Researcher: An aspartate sits in a loop at this site on the target, a transcriptional regulator, just ahead of a strand. The binder is a nanobody, numbered sequentially.

Target: MFVEIVFVGLPIDRDEVEEALEAAFELDGEVTGAGSGMGRCHLDLEIAEGSDTAAALERLRVVLSELGVADCTTLNVSK

Starting nanobody: EVQLVESGGGLVQAGGSLRLSCAASGFTDGQYLMYWYRQAPGKEREWVAAILSSGRTVYADSVKGRFTISRDNSKNTVYLQMNSLKPEDTAVYYCNVNDTENLIIEEDYWGQGTQVTVSS

Backbone model:
Amino acid sequence: MFVEIVFVGLPIDRDEVEEALEAAFELDGEVTGAGSGMGRCHLDLEIAEGSDTAAALERLRVVLSELGVADCTTLNVSK
Amino acid sequence: EVQLVESGGGLVQAGGSLRLSCAASGFTDGQYLMYWYRQAPGKEREWVAAILSSGRTVYADSVKGRFTISRDNSKNTVYLQMNSLKPEDTAVYYCNVNDTENLIIEEDYWGQGTQVTVSS
């Protein structure tokens, strides 16, 4: 499962988000890409095949909420 | 079924003001986030302004301090107040709506655009 994590007006460094995601998904995912421009940026997260996708997405939302960035984030989910 | 209608574009002199509107209809459920984008001839479409899920507003650096995004929830309408307009602001302005659930984009809608032309 692939998730594009898009931020608009991110108030912290994207590297802080990336580090938190790498820690939270150490066993079942990987940050595979990043980009930025014009006040927007994104991270690409790959979640391992066979993972519980609903649970993985909930974990992602919890990480974003704990960092205080959920309000500036949207997720594009694809397979 | 979901429709976005932009209006308020036109020809204006540099230093002038315009107010764009984006009326959204056809939504039945969910929350939606509204963005303004613009595309000048021969350029890639670029993000201009957004109202975030918290209601907080954010702007591209090129328009910060000159443009103001606002929402009228009773009318499902988003506005872009554009002040101190420059020739560089000349573009087609697009309304973009993300219908989201738990941060996940369920649907992504675009209007047909409204032309803004700023003469020097």

How do they meet?

Modeller: That aspartate, Asp71, faces the nanobody's CDR2. CDR3 pairs backbone to backbone with target Leu75, while framework Tyr37 and Trp47 meet target Arg40. All structures and binding changes here are computed by a model, not measured.

Researcher: Take N98L/N102D, in CDR3. Asn98 has no steady contact, and Asn102 rests against target Arg61.

Modeller: Predicted affinity is higher, making this the working design. Asp102 stays against Arg61 and adds a hydrogen bond involving backbone, while Leu98 grazes target Thr74. An acid may suit the positive arginine, though either mutation could be responsible.

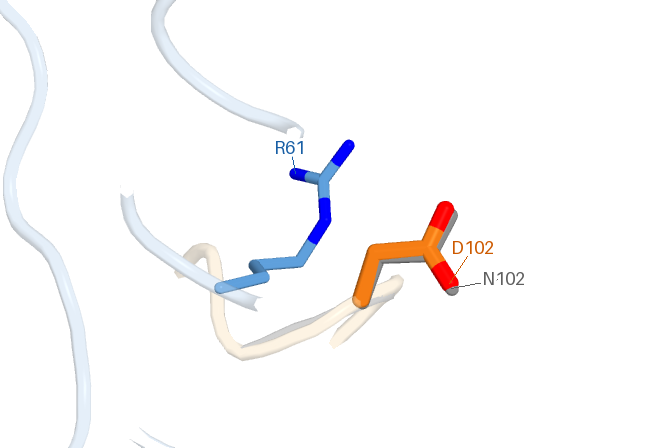
N102D beside Arg61, with the old side chain gray, the new one orange and target residues blue. Dashes in these pictures mark polar contacts in a single prediction; a bond that most other predictions lack is treated as absent in the text.

Researcher: What about Y35L/L98Y? Tyr35 in CDR1 and Leu98 both brush target Thr74.

Modeller: The pair is predicted to be very harmful, and the model cannot place the binder confidently. Moving a ring between these positions may disturb the nanobody's own packing.

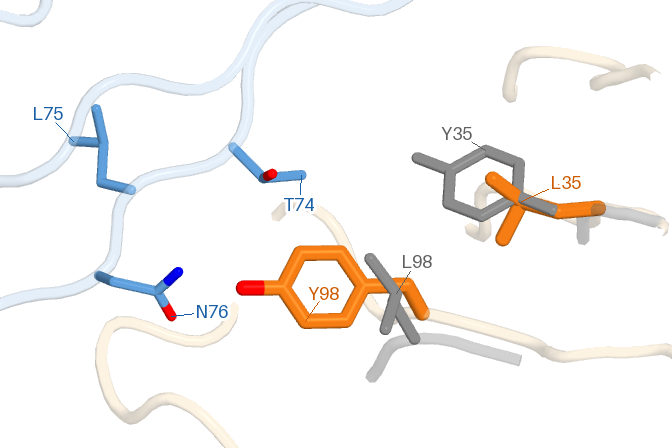
Y35L/L98Y laid onto the earlier pose, near target Thr74, Leu75 and Asn76.

Researcher: And R56M/I104W? Arg56 in CDR2 salt-bridges target Asp71 and hydrogen-bonds to Gly9's backbone. Ile104 in CDR3 lies against target Leu75 and Val77.

Modeller: Predicted affinity is much lower, with no reliable pose. Methionine cannot form the salt bridge, and tryptophan may be too bulky.

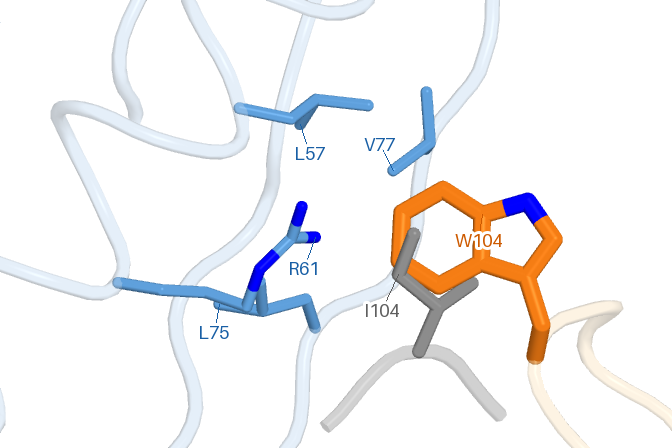
I104W laid onto the earlier pose, among target Leu57, Arg61, Leu75 and Val77.

Researcher: R56M/I104L changes the same two residues, with leucine facing target Leu75 and Val77.

Modeller: This too is predicted to be very harmful, leaving the placement uncertain. Leucine matches isoleucine in size, so suspicion falls on the shared R56M, although different branching could matter.

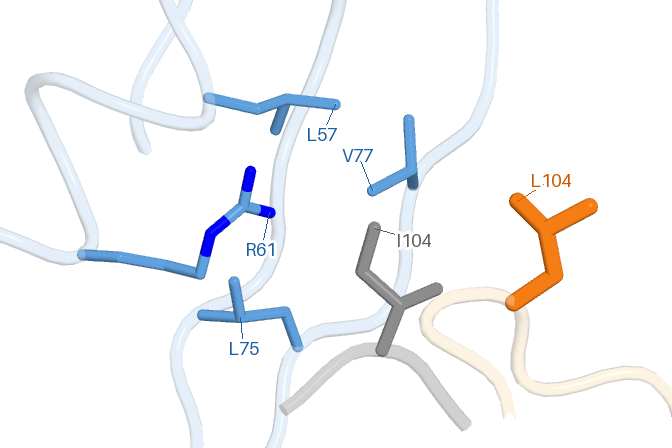
I104L laid onto the earlier pose, among target Leu57, Arg61, Leu75 and Val77.

Researcher: How does V58Q/I105T fare? Val58 in CDR2 touches target Gly9. Ile105 in CDR3 covers target Thr74 and pairs with Leu75's backbone.

Modeller: Predicted affinity is far lower, and no convincing complex emerges. Both mutations put polar groups into hydrophobic contacts, perhaps without hydrogen-bond partners.

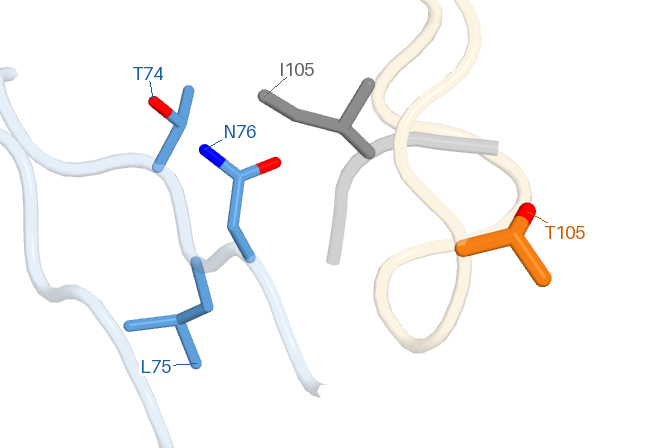
I105T laid onto the earlier pose, beside target Thr74, Leu75 and Asn76.

Researcher: Consider S53L/S54D, in CDR2. Ser53 skims target Asp71, and Ser54 hydrogen-bonds to it.

Modeller: The change is predicted to be harmful. Leu53 finds no steady partner, and Asp54 brings a negative charge close to Asp71. Repulsion probably outweighs a new contact between binder Leu103 and target Ala70.

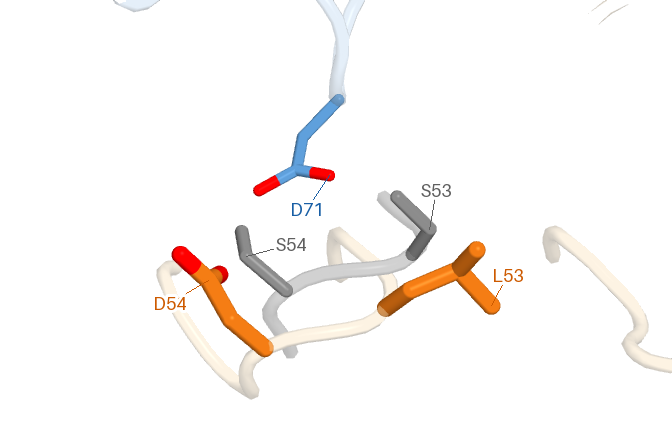
S53L/S54D beside target Asp71.

Researcher: Then S54R/L98Y? It replaces that same hydrogen-bonding serine, plus the leucine grazing target Thr74.

Modeller: Predicted affinity is much lower, without a trustworthy pose. Arginine complements Asp71's charge but may not fit a serine's space. L98Y, shared with an earlier losing mutant, could equally be the cause.

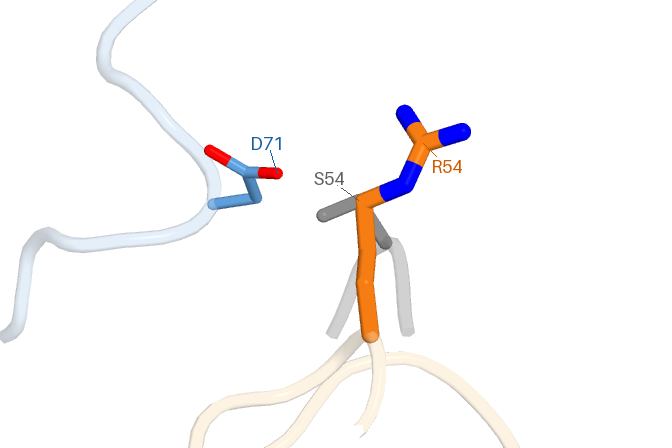
S54R beside target Asp71.

Researcher: What of R56M/V58L? Arg56 holds target Asp71 and Gly9, and Val58 also meets Gly9.

Modeller: It is predicted to be very harmful, and the binder's position is unresolved. Every R56M mutant so far behaves this way, which suggests the salt bridge matters. Leucine may also crowd Gly9.

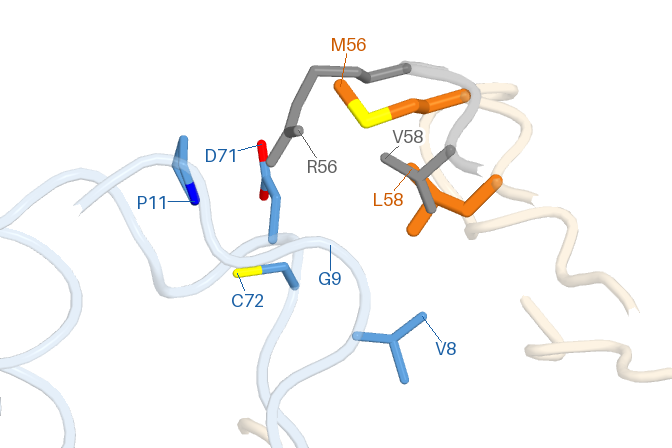
R56M/V58L near target Val8, Gly9, Pro11, Asp71 and Cys72.

Researcher: S53Y/R56Y replaces the serine skimming target Asp71 and the arginine bridging to it.

Modeller: Predicted affinity is lower. Both tyrosines only brush Asp71, while binder Ser54 loses its packing there and Trp47 loses its packing against target Arg40. Neutral rings seem a poor substitute for the charge pair.

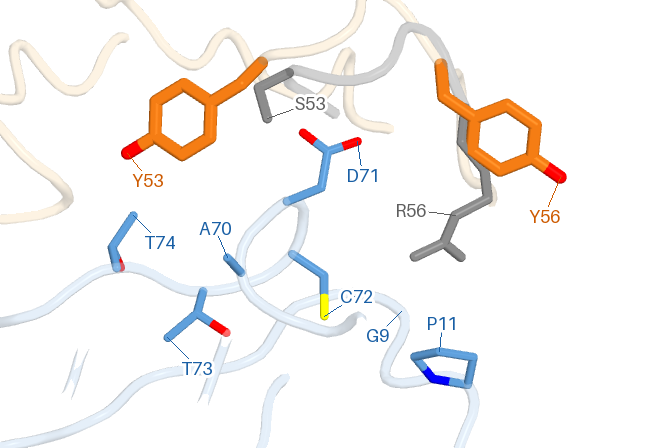
S53Y/R56Y near target Gly9, Pro11 and the stretch from Ala70 to Thr74.

Researcher: And L33R/L52S? Leu33 in CDR1 just reaches target Thr74. Leu52 in CDR2 rests on target Asp71 and Cys72.

Modeller: Together they are predicted to be very harmful, with no dependable pose. Serine would remove much of the hydrophobic cover over that loop, but this mutant cannot separate the two effects.

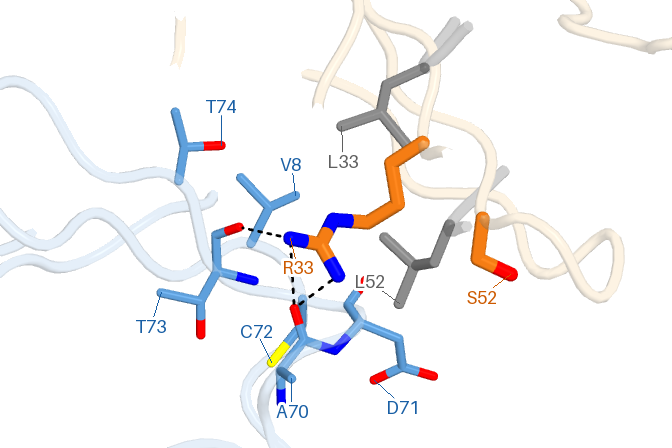
L33R/L52S near target Val8 and the stretch from Ala70 to Thr74.

Researcher: Take L98Q/L103G. Leu98 grazes target Thr74, while Leu103 in CDR3 touches target Arg61 and Leu75 and pairs with the latter's backbone.

Modeller: Predicted affinity is far lower, and the model settles on no clear complex. Glycine removes the packing side chain, and its flexibility may loosen the backbone pairing.

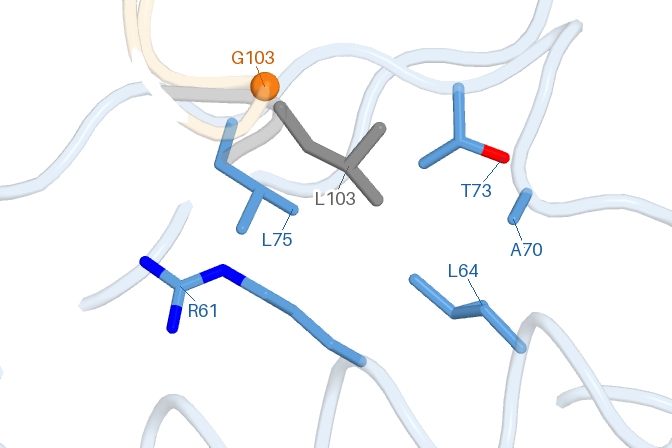
L103G facing target Arg61, Leu64, Ala70, Thr73 and Leu75.

Researcher: How about V58H/L103T, replacing the valine at target Gly9 and the leucine between target Arg61 and Leu75?

Modeller: That is predicted to be very harmful, again with uncertain placement. Threonine, like glycine, probably underfills the leucine's space, and histidine may be too large or polar beside Gly9.

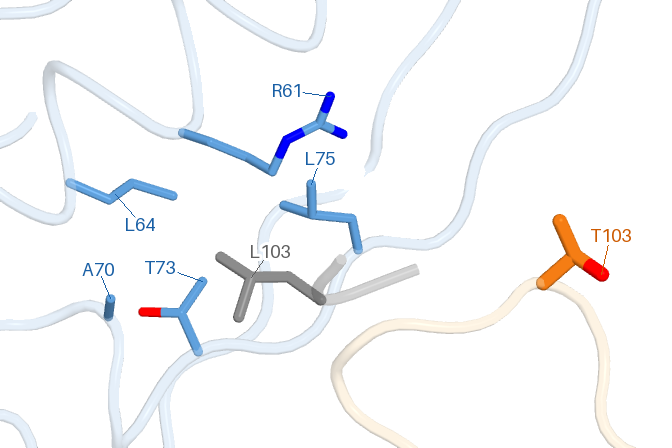
L103T laid onto the earlier pose, facing target Arg61, Leu64, Ala70, Thr73 and Leu75.

Researcher: What does L33R/I104V do? Leu33 lightly touches target Thr74, and Ile104 lies against target Leu75 and Val77.

Modeller: It is predicted to be helpful and becomes the working design. Arg33 hydrogen-bonds to the backbone of target Ala70, Asp71 and Thr73 and leans on Thr74, while Val104 keeps both hydrophobic contacts. Arginine suits backbone carbonyls, a plausible source of the gain, though its effect is not isolated. L52S now looks the likelier problem in L33R/L52S.

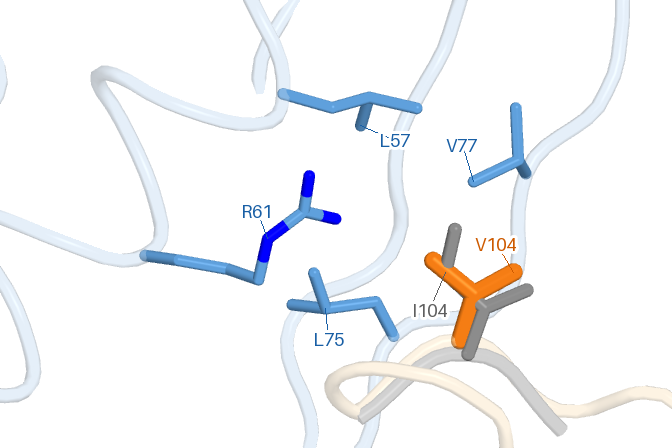
I104V among target Leu57, Arg61, Leu75 and Val77.

Researcher: And L52I/L98F? Leu52 now touches target Val8 as well as Asp71 and Cys72, and Leu98 still grazes Thr74.

Modeller: Predicted affinity is much lower, with no credible pose. Isoleucine branches nearer the backbone and may fit poorly, or a ring at binder position 98 may be unwelcome, as the tyrosine mutants hint.

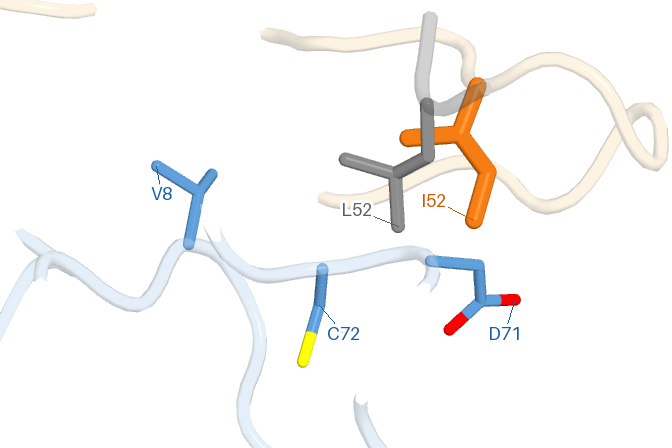
L52I near target Val8, Asp71 and Cys72.

Researcher: Consider R56V/L98I, replacing the salt bridge to target Asp71 and the light contact with Thr74.

Modeller: The mutant is predicted to be very harmful. Val56 has no steady contact, while Ile98 still brushes Thr74. Binder Ser53 gains a hydrogen bond to Asp71, but Ser54 loses its packing there. The missing charge pair is the likeliest explanation.

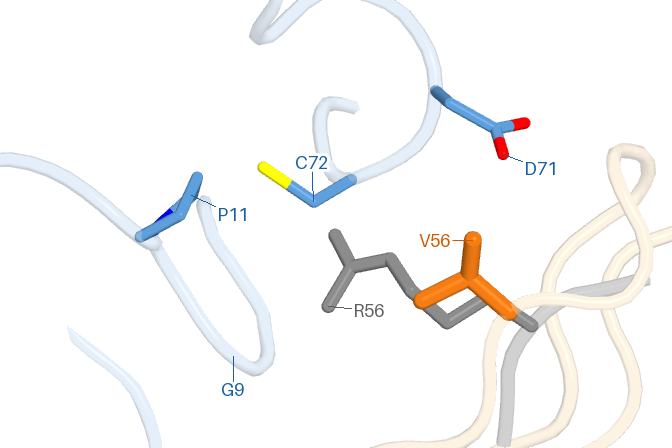
R56V near target Gly9, Pro11, Asp71 and Cys72.

Researcher: What about S54D/D102K? Ser54 hydrogen-bonds to target Asp71, and Asp102 to target Arg61.

Modeller: Predicted affinity is far lower. Asp54 sits near the like-charged Asp71, and Lys102 has no steady partner. The interface shifts, costing binder Arg56 its salt bridge and Val104 its contact with target Val77. Charge repulsion at both sites would fit.

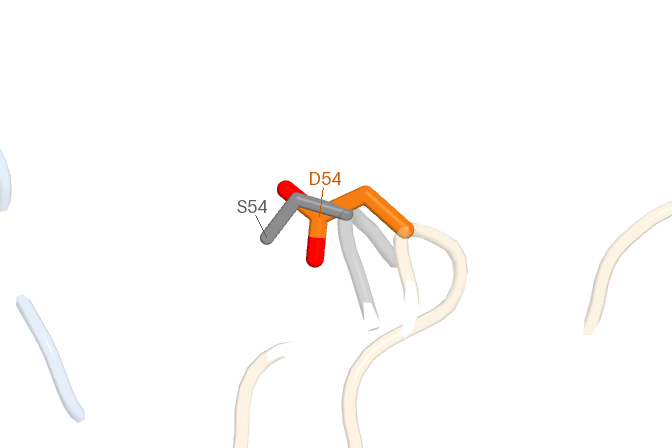
S54D with the old binder laid onto the new pose, and no target residue close enough to draw.

Researcher: Then L52N/L98T? Leu52 covers target Val8, Asp71 and Cys72, and Leu98 skims Thr74.

Modeller: It is predicted to be very harmful, and the pose is unreliable. Asparagine is near leucine in size but polar. With serine and isoleucine also in losing mutants, position 52 may need both leucine's shape and its hydrophobicity.

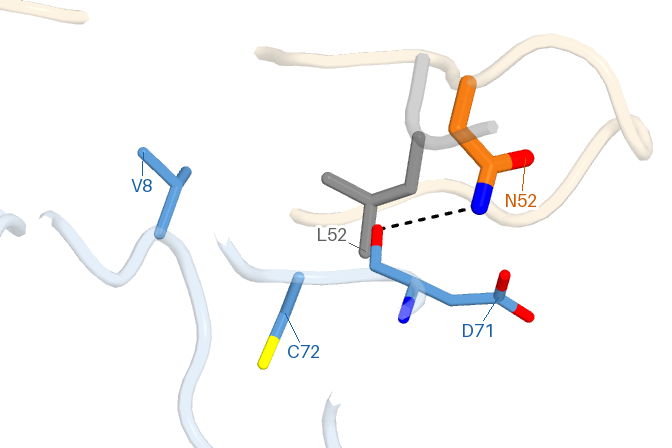
L52N near target Val8, Asp71 and Cys72.

Researcher: How does Y35W/V104A fare? Tyr35 now rests against target Val8, and Val104 against Leu75 and Val77.

Modeller: Predicted affinity is much lower, with no secure placement. Tryptophan may crowd the interface, while alanine may be too short to reach its hydrophobic partners.

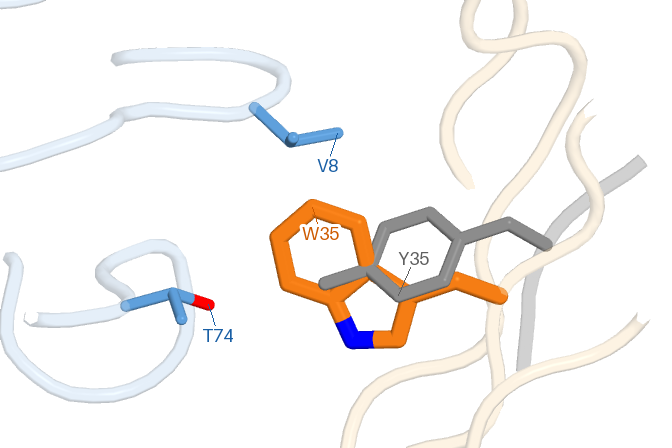
Y35W near target Val8 and Thr74.

Researcher: And T57L/I105V? Thr57 in CDR2 has no steady contact. Ile105 covers target Thr74 and pairs with Leu75's backbone.

Modeller: Predicted affinity is higher, so this becomes the working design. Val105 keeps both interactions, binder Leu57 still has no steady contact, and framework Tyr37 gains packing against target Arg40. Valine suits strand pairing, but the contacts do not clearly explain the gain.

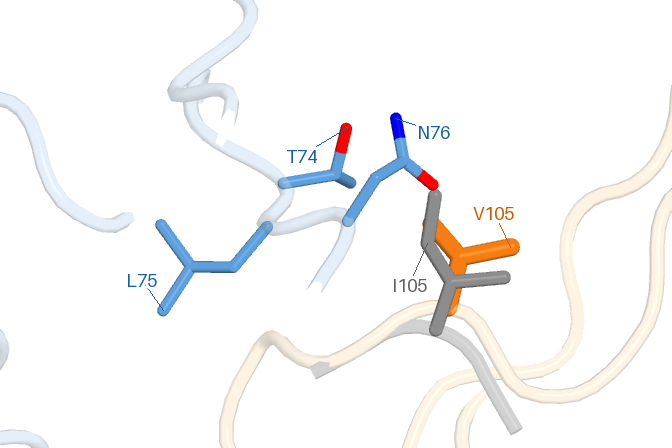
I105V beside target Thr74, Leu75 and Asn76.

Researcher: Which design is best overall?

Modeller: That one, carrying L33R/T57L/N98L/N102D/I104V/I105V. Its predicted affinity is much higher than the starting nanobody's, and its modelled interface is confident.

Final nanobody: EVQLVESGGGLVQAGGSLRLSCAASGFTDGQYRMYWYRQAPGKEREWVAAILSSGRLVYADSVKGRFTISRDNSKNTVYLQMNSLKPEDTAVYYCNVLDTEDLVVEEDYWGQGTQVTVSS

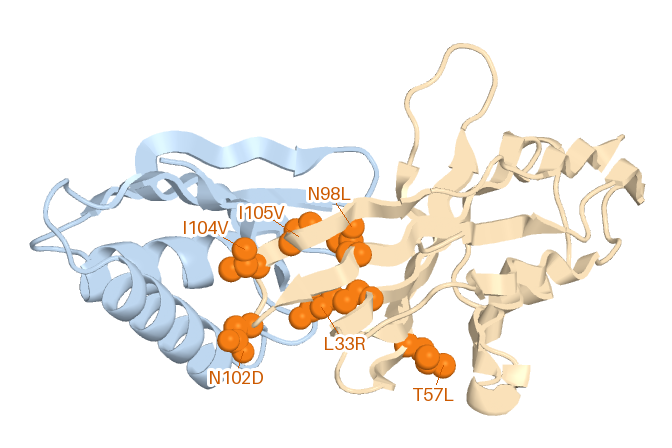
The final complex, with the target pale blue, the binder pale orange and side chains that differ from the start as orange spheres.

Researcher: What does this target want from a binder?

Modeller: The predictions favor hydrogen-bond donors and positive charge around the target's Asp71 loop: binder Arg56 for the salt bridge, a small Ser54 for a hydrogen bond, and Arg33 for the backbone. Leu52 and Val58 supply hydrophobic packing alongside, and Tyr35 meets target Val8.

Along the target's strand, they favor CDR3 backbone pairing with Leu75, using leucine at binder position 103 and compact, branched hydrophobic residues at 104 and 105. Asp102 suits target Arg61. The framework completes the interface, with Tyr37 at target Arg40 and Trp47 at Val8, Met38 and Gly39.

They disfavor losing Arg56, placing like charges near target Asp71 or Arg61, putting rings at binder position 98, and making the hydrophobic contacts polar, tiny or bulky. Because every mutant carries two mutations, each single-position preference remains an inference.